Designing a minibinder against a bacterial NAD(P)-binding domain-containing protein

A phenylalanine ends the target chain, and several side chains of the starting binder gather around its ring. The target is a bacterial NAD(P)-binding domain-containing protein, possibly just one domain of it, and the binder has 87 residues. Every structure and every verdict on binding here is computed rather than measured.

Target sequence: MKNVLITGGAGFIAHHLIYYLILNTDWNLVSLDRLDYSGNLNRLDNILSNLTSEQKSRIKVVFHDLKSEINPWIKKELGEINIILHLAAGSHVDRSINFPMEYVLDNVVGTANILDYARYLNDEKKTRKTCIF

Starting binder: DDDDIYFALIFNVNEDNIDAIADSIVEEVEDTEAYLKFFRILYKIFSLMYDDFEAEGDEEYEDYLEYLKNIIEFLRLAIEKLEEKLN

Folding the sequences together gives this model.
């Protein structure tokens, strides 16, 4: 029913959020993860092992690094999106200690690109329901 | 469902900015009922995560607990302010 895009990198919080959302809602979830991190899907596989086939069918993973704009091919892969949950702050807990420059680039540039995508969706759907906080 | 289109972006909230961010939400949100329904779901989800991580008692999770606590506090305040707006 609701189609939810979850970003924030492949952080610990984001993957747990997917698990709890699947268990407690009927939402369809699309996870946007970086290719170089998502070459290892062990964290997501562990979550999926505890889910039914119906619950698993509501989770889709799309590989994209948000330091790059969300191009037409990524937009097609994402499909219809009603909700965006951008967890940039959540992923910084795992990485900001060891990789401060990468953390800044992920949060600043990545957030700008997701905001552009949200604006695109608002324009396409002719809605003004987007809140930025 | 097609009429309930909304977006939420969650930044790094902390004790110093929670109030200001919540006030900004009240001023910016057009569909108060849609955002209340949405924030109440998130509040439940993050609270369940917090309770489960706290029950494990693993020191590895302490930074995650603080992050979740700040999100939960923001959601609680935002919900309160949005409920007041419906009056």
């Amino acid at each position: 029913m609701k189609n939810v895009l979850i970003t924030g990198g492949a952080g610990f919080i984001a993957h747990h959020l997917i698990y709890y959302l699947i268990l407690n809602t009927d939402w369809n979830l699309v996870s946007l993860d970086r290719l170089d991190y998502s070459g290892n899907l062990n964290r997501l596989d562990n979550i999926l092992s505890n889910l039914t086939s119906e619950q698993k069918s509501r989770i889709k993973v799309v590989f994209h690094d948000l330091k790059s704009e969300i191009n037409p091919w990524i937009k097609k892969e994402l499909g219809e999106i009603n909700i965006i949950l951008h967890l940039a702050a959540g992923s910084h807990v795992d990485r900001s200690i060891n990789f401060p420059m990468e953390y800044v680039l992920d949060n600043v540039v990545g957030t700008a690109n997701i905001l552009d995508y949200a604006r695109y969706l608002n324009d396409e759907k002719k809605t003004r329901k987007t809140c930025i906080f | 469902d097609d009429d309930d289109i909304y977006f939420a972006l969650i930044f790094n909230v902390n004790e110093d900015n929670i109030d200001a961010i919540a006030d900004s939400i009240v001023e910016e949100v057009e569909d108060t009922e849609a955002y209340l329904k949405f924030f109440r779901i998130l509040y439940k989800i993050f609270s369940l995560m917090y309770d489960d991580f706290e029950a494990e008692g693993d020191e590895e999770y302490e930074d995650y607990l603080e992050y979740l606590k700040n999100i939960i506090e923001f959601l609680r305040l935002a919900i309160e302010k949005l409920e007041e707006k419906l009056n």

The binder's strand pairs with the target strand running from Asn82 to His86. Its first helix lies by the target's terminal Phe133, while its second and third cover the target helix bearing Phe12, Ile13 and Tyr20. Each trial makes swaps in the incumbent, the best binder so far.

Trial 1, p.Ile5Glu/p.Tyr6Ile, scores below the starting design. Binder Ile5 rests against target Lys125, and binder Tyr6 touches target Ile83 and shares a backbone hydrogen bond with Asn82. Neither replacement keeps a steady contact, and the binder sits differently, so the loss is hard to assign to either swap.

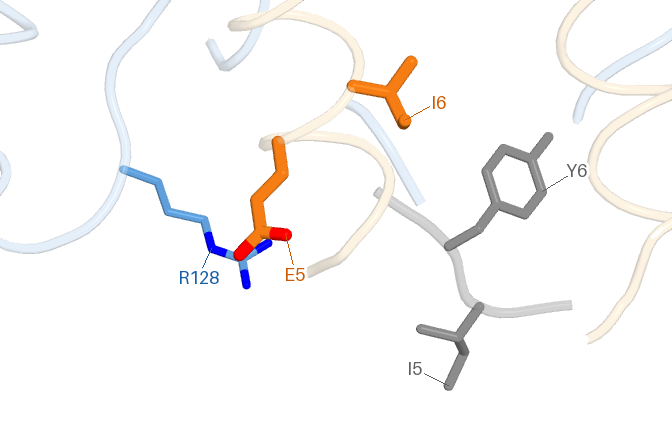
The swaps p.Ile5Glu/p.Tyr6Ile near target Arg128, with the old binder laid onto the new pose, old side chains gray, new ones orange and target residues blue. The close-ups each come from a single predicted structure, whose polar contacts are dashed; the description keeps to bonds found in a majority of the models.

Trial 2, p.Ile21Met/p.Met49Val, is predicted to stabilize the complex. Binder position 21 keeps touching target Phe133. In the second helix, Met49 spans target His16, Leu17 and Tyr20, whereas valine reaches only His16. However, binder Lys44, Phe46 and Phe53 gain contacts with target Asn24, Leu87 and Ile13, respectively. The shorter side chain may let the helix settle closer, though neither swap is tested alone. Both are carried forward.

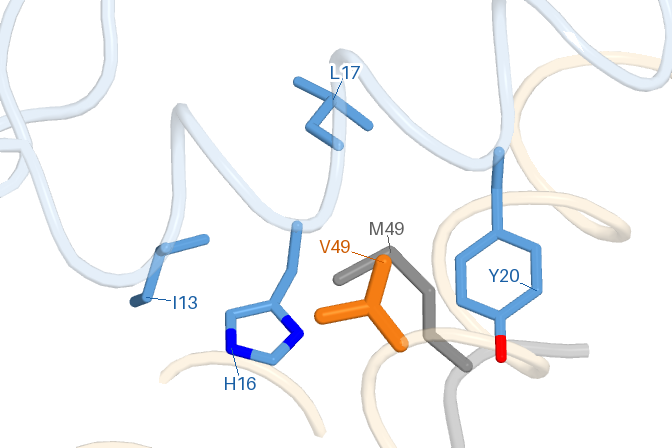
The swap p.Met49Val beside target Ile13, His16, Leu17 and Tyr20.

Trial 3, p.Ile25Thr/p.Glu66Leu, scores about level with the incumbent, which stays. In the first helix, Ile25 leans on target Phe133, while the smaller, polar threonine only grazes it and Cys131. Binder position 66 has no steady target partner either way.

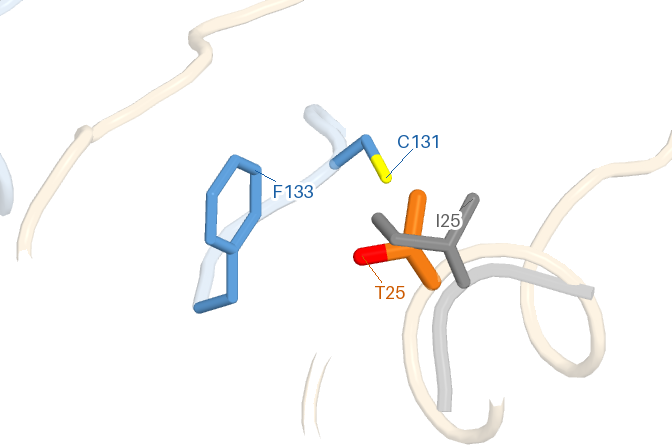
The swap p.Ile25Thr near target Cys131 and Phe133.

In trial 4, p.Glu30Ile/p.Lys44Arg leaves predicted stability about unchanged and is not kept. The new loop isoleucine finds target Arg128, without evident benefit. Arginine, a long hydrogen-bond donor like lysine, preserves the bond to target Asn24.

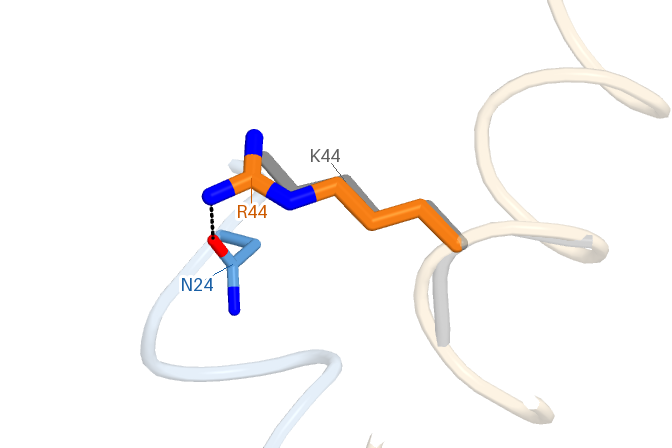
The swap p.Lys44Arg with target Asn24.

Trial 5, p.Phe11Leu/p.Ile45Ala, scores above the incumbent. Just past the binder's strand, Leu11 keeps the backbone bond to target His86 and the contact with Leu87, but gives up Leu85 and Phe133. In the second helix, Ile45 touches target Leu17, Tyr20, Leu21 and Asn24, and alanine retains only Leu21. Meanwhile binder Tyr6 gains target Arg128, Thr130 and a backbone bond to Cys131. Less bulk at one or both sites may allow better strand pairing. This design becomes the incumbent.

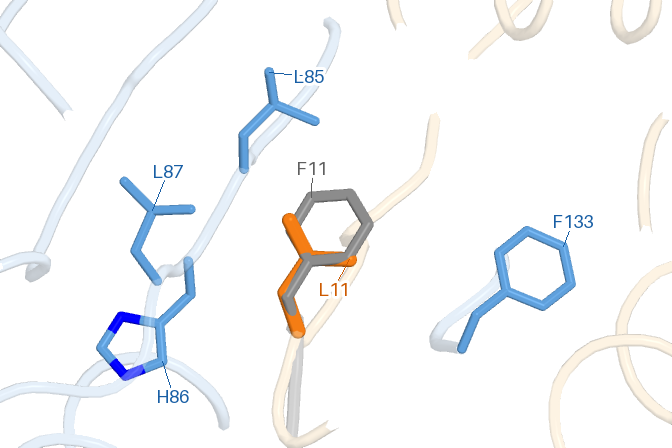
The swap p.Phe11Leu among target Leu85, His86, Leu87 and Phe133.

Trial 6, p.Phe7Leu/p.Ala8Val, is about as likely to bind as the incumbent, by the model. Both strand positions keep their backbone bonds. Leucine loses the ring's contact with target Ile83, while valine extends beyond target Ile84 to Ala118 and Ile132. Neither swap is retained.

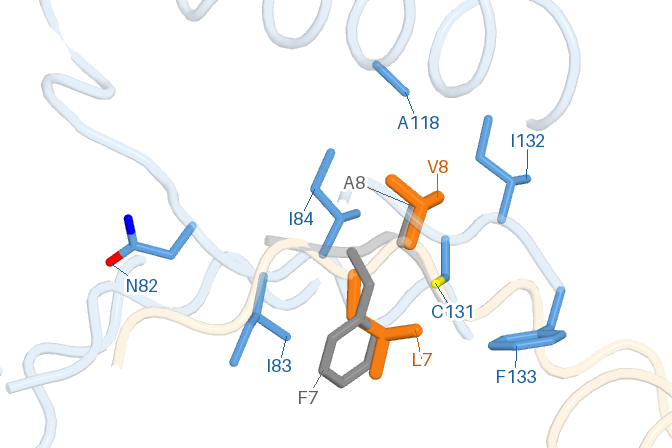
The swaps p.Phe7Leu/p.Ala8Val with target Ile83, Ile84, Ala118 and Ile132.

Trial 7, p.Ala8Val/p.Ile25Val, roughly ties with the incumbent and is set aside. Binder Val8 again adds target Ile132, and Val25 still reaches target Phe133. Valine generally suits strands, but the added contact brings no evident gain.

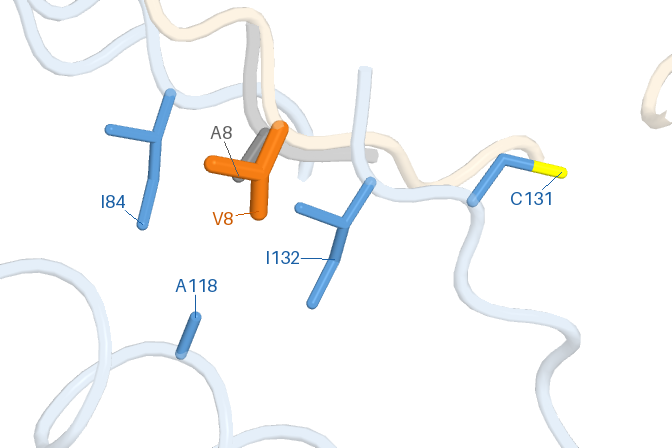
The swap p.Ala8Val near target Ile84, Ala118, Cys131 and Ile132.

Trial 8, p.Phe7Trp/p.Tyr64Leu, is predicted to destabilize the complex. Tryptophan keeps the strand's backbone bonds but trades target Ile83, Cys131 and Phe133 for Thr130, suggesting that it is too large for the space phenylalanine fills. In the third helix, Leu64 still meets target Phe12 and Ile13, although losing the tyrosine could also matter.

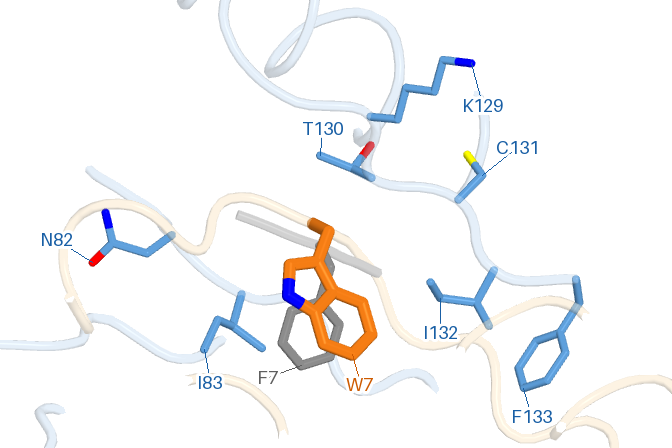
The swap p.Phe7Trp with target Ile83, Thr130, Cys131 and Phe133.

In trial 9, p.Asp2Ser/p.Phe46Leu scores far below the incumbent. Serine loses the backbone hydrogen bond that binder Asp2 makes to target Lys2. Binder Phe46 bridges target Leu17 in the helix and Leu87 in the strand, whereas leucine reaches only Leu17. Binder Lys44 also lets go of target Asn24. A gap in the hydrophobic core is a plausible cause, but either swap could contribute.

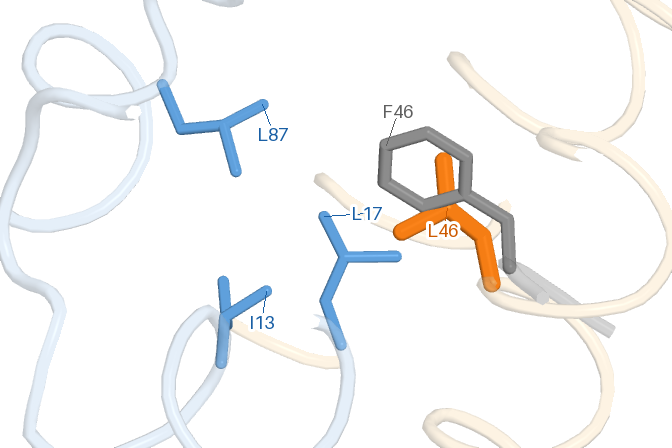
The swap p.Phe46Leu beside target Ile13, Leu17 and Leu87.

Trial 10, p.Asp2Glu/p.Leu11Phe, is less likely to bind, by the model. The bond to target Lys2 disappears again. The restored phenylalanine regains target Leu85, yet binder Phe7, Ile10 and Glu28 lose interactions with target Phe133, as though the end of the target chain has shifted.

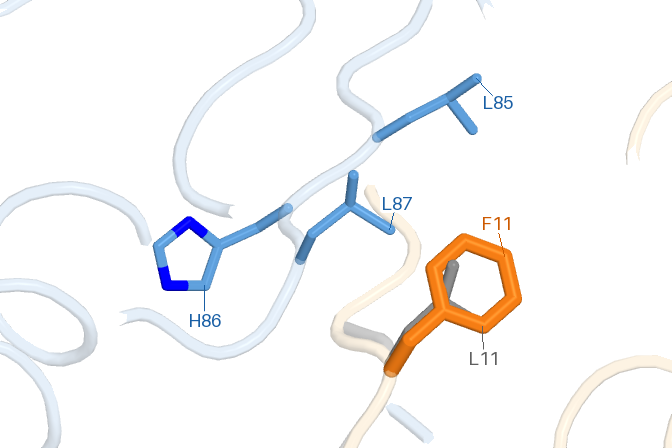
The swap p.Leu11Phe with target Leu85, His86 and Leu87.

Trial 11, p.Ala8Glu/p.Glu60His, scores below the incumbent. Binder Ala8 forms backbone bonds with target Cys131 and Phe133; glutamate pairs with Ile132 instead, and binder Tyr6 loses its own bond to Cys131. A long, charged side chain probably fits poorly in these hydrophobic surroundings. Binder position 60 makes no lasting target contact in either form.

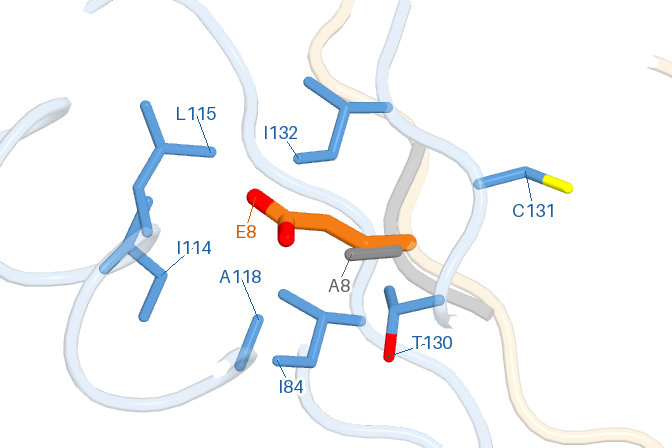
The swap p.Ala8Glu among target Ile84, Leu115, Cys131 and Ile132.

With p.Tyr6Glu/p.Ala8Val, trial 12 shows no clear change in predicted stability, and the incumbent stands. Glutamate gives up target Thr130 but forms salt bridges with Lys125 and Arg128 and keeps the backbone bond to Cys131. Valine adds target Ala118 and Ile132. Salt bridges often yield little net gain, because both charges must shed water to form them.

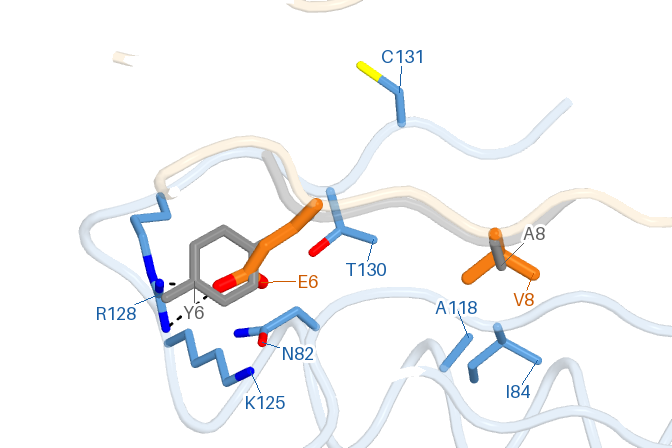
The swaps p.Tyr6Glu/p.Ala8Val near target Ile84, Ala118, Lys125 and Arg128.

Trial 13, p.Tyr6Arg/p.Leu11Phe, scores about the same as the incumbent and is not adopted. Arginine loses the tyrosine's contacts with target Asn82, Lys125, Arg128 and Thr130 but holds the backbone bond to Cys131, which may be what matters here. Binder Phe11 again adds target Leu85, so its presence in trial 10 need not explain that loss.

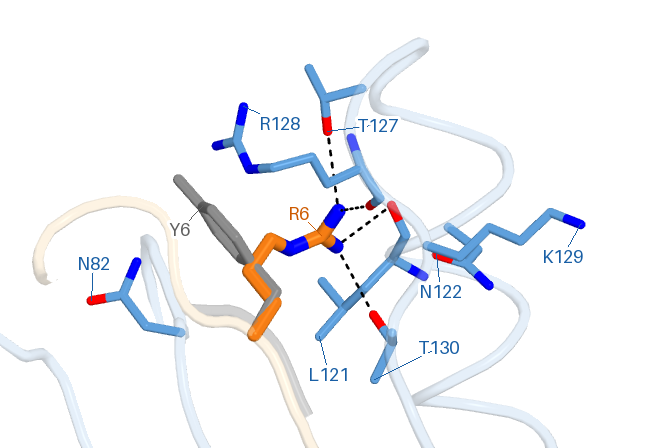
The swap p.Tyr6Arg near target Asn82, Arg128 and Thr130.

Trial 14, p.Ser24Gly/p.Glu60Asp, makes little difference to predicted binding and is dropped. Glycine removes only a faint touch between the first helix and target Phe133, and neither acid at binder position 60 engages the target steadily.

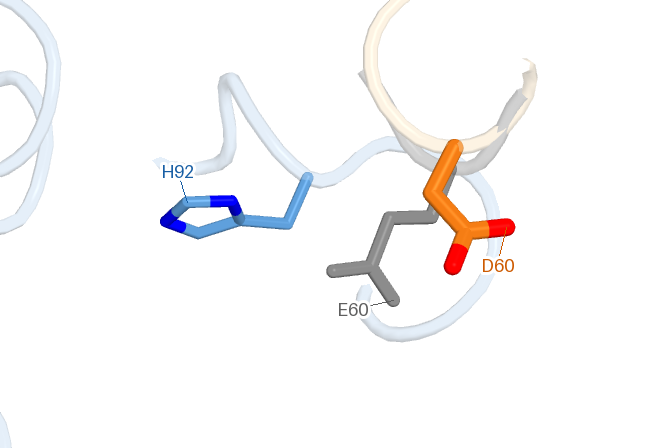
The swap p.Glu60Asp with target His92.

Trial 15, p.Leu42Ser/p.Leu48Met, is predicted to destabilize the complex severely. Binder Leu42 sits against target Leu85, a contact that serine loses, while Met48 preserves the one with target Tyr20. Binder Tyr6 also loses its backbone bond to target Cys131. A small polar residue in the hydrophobic core is the likelier cause, though the swaps are not separated.

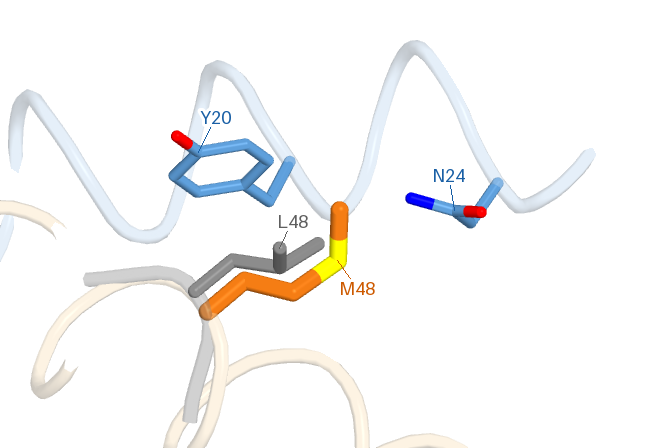
The swap p.Leu48Met beside target Tyr20 and Asn24.

In trial 16, p.Asp52Asn/p.Glu56Arg scores on a par with the incumbent, which remains. Binder Asp52 hydrogen-bonds to target Tyr20, whereas asparagine only brushes it and His16. Arginine gives the previously unengaged binder position 56 a hydrogen bond to target His16, so loss and gain may cancel.

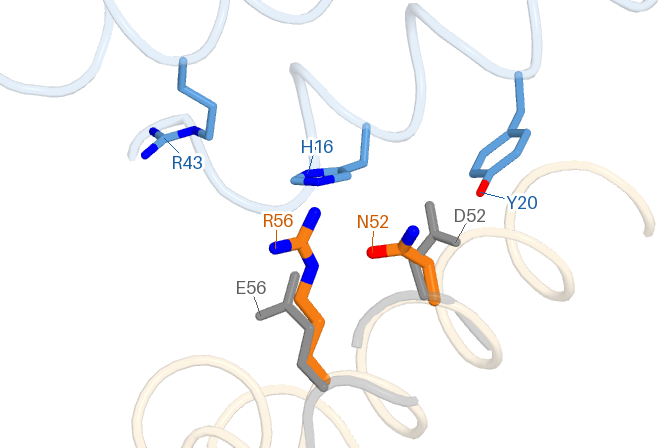
The swaps p.Asp52Asn/p.Glu56Arg with target His16, Tyr20 and Arg43.

Trial 17, p.Val29Tyr/p.Tyr67Phe, makes binding less likely, by the model. In the third helix, Tyr67 hydrogen-bonds to the backbone of target Ala88; phenylalanine lacks the hydroxyl and holds only target Ile13. Binder position 29 exchanges a glancing contact with target Phe133 for Thr130 and Cys131, and binder Phe7 loses Phe133. Either the missing hydroxyl or the bulkier loop could be responsible.

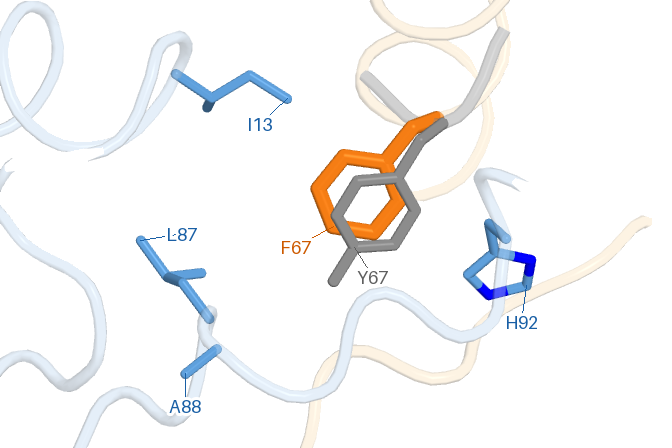
The swap p.Tyr67Phe near target Ile13, Leu87, Ala88 and His92.

Trial 18, p.Ala8Met/p.Phe53Asp, scores far below the incumbent. Methionine loses the alanine's backbone bonds to target Cys131 and Phe133, and binder Ile10 loses its bond to Phe133 too. Binder Phe53 covers target Phe12, Ile13 and His16; aspartate keeps Phe12 and hydrogen-bonds to His16 but abandons Ile13. Disturbed strand pairing and a charge on a hydrophobic patch may both contribute.

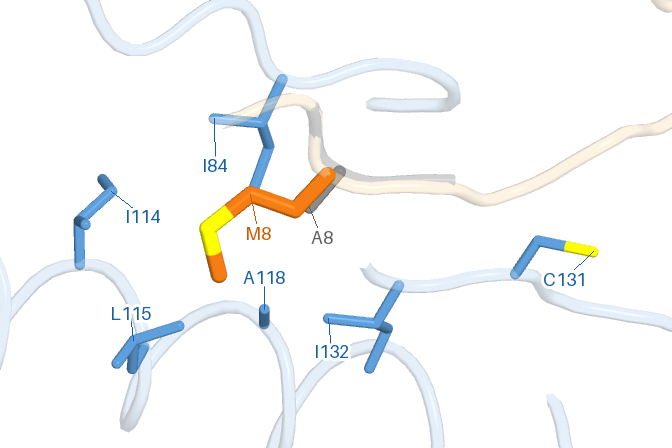
The swap p.Ala8Met among target Ile84, Ala118, Cys131 and Ile132.

Trial 19, p.Ala8Met/p.Lys44Thr, is predicted to destabilize the complex. Methionine again loses the backbone bonds and only skims its target neighbours, supporting the idea that this site has little room. The short threonine also forfeits the lysine's hydrogen bond to target Asn24.

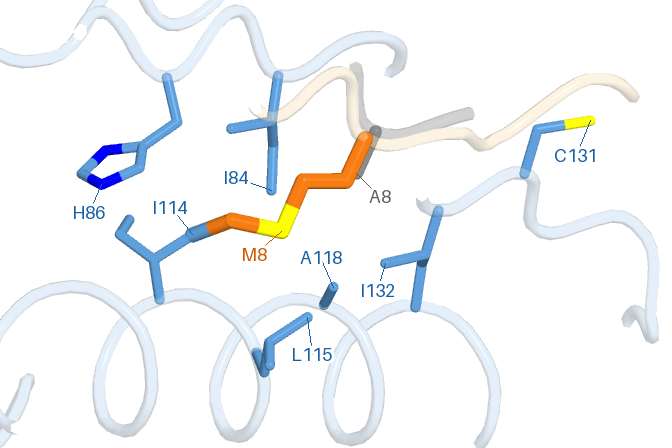
The swap p.Ala8Met with target Ile84, His86, Cys131 and Ile132.

The best design overall comes from trial 5. It carries p.Phe11Leu/p.Ile21Met/p.Ile45Ala/p.Met49Val, scores above the start and has a confidently predicted interface.

Final binder: DDDDIYFALILNVNEDNIDAMADSIVEEVEDTEAYLKFFRILYKAFSLVYDDFEAEGDEEYEDYLEYLKNIIEFLRLAIEKLEEKLN

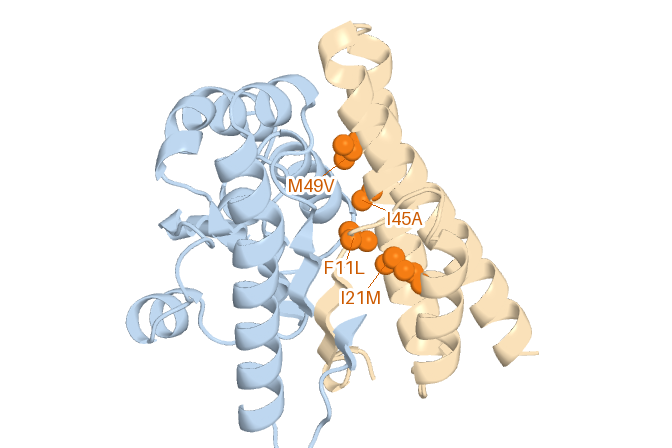
The final complex, with the target pale blue, the binder pale orange and side chains that differ from the start as orange spheres.

The predictions favor a binder whose residues 6 to 11 pair on both sides, with target Asn82 to His86 and with target Cys131 to Phe133. Binder position 6 accepts tyrosine or either charge while its backbone bond survives. Position 7 suits phenylalanine or leucine, and position 8 alanine or valine. Designs with tryptophan at 7, or glutamate or methionine at 8, score lower.

Along the helices, the predictions favor substantial hydrophobic side chains at binder Leu42, Phe46 and Phe53, facing target Leu85, Leu17 with Leu87, and Phe12 with Ile13, respectively. Compact ones suit binder positions 45 and 49, close against the target helix. Binder Asp2 and Tyr67 appear worth keeping for their hydrogen bonds, whereas extra peripheral contacts bring no clear gain. Because the swaps come in pairs, these preferences are inferences, but together they advise against crowding the strand, shrinking the large hydrophobic anchors or making them polar.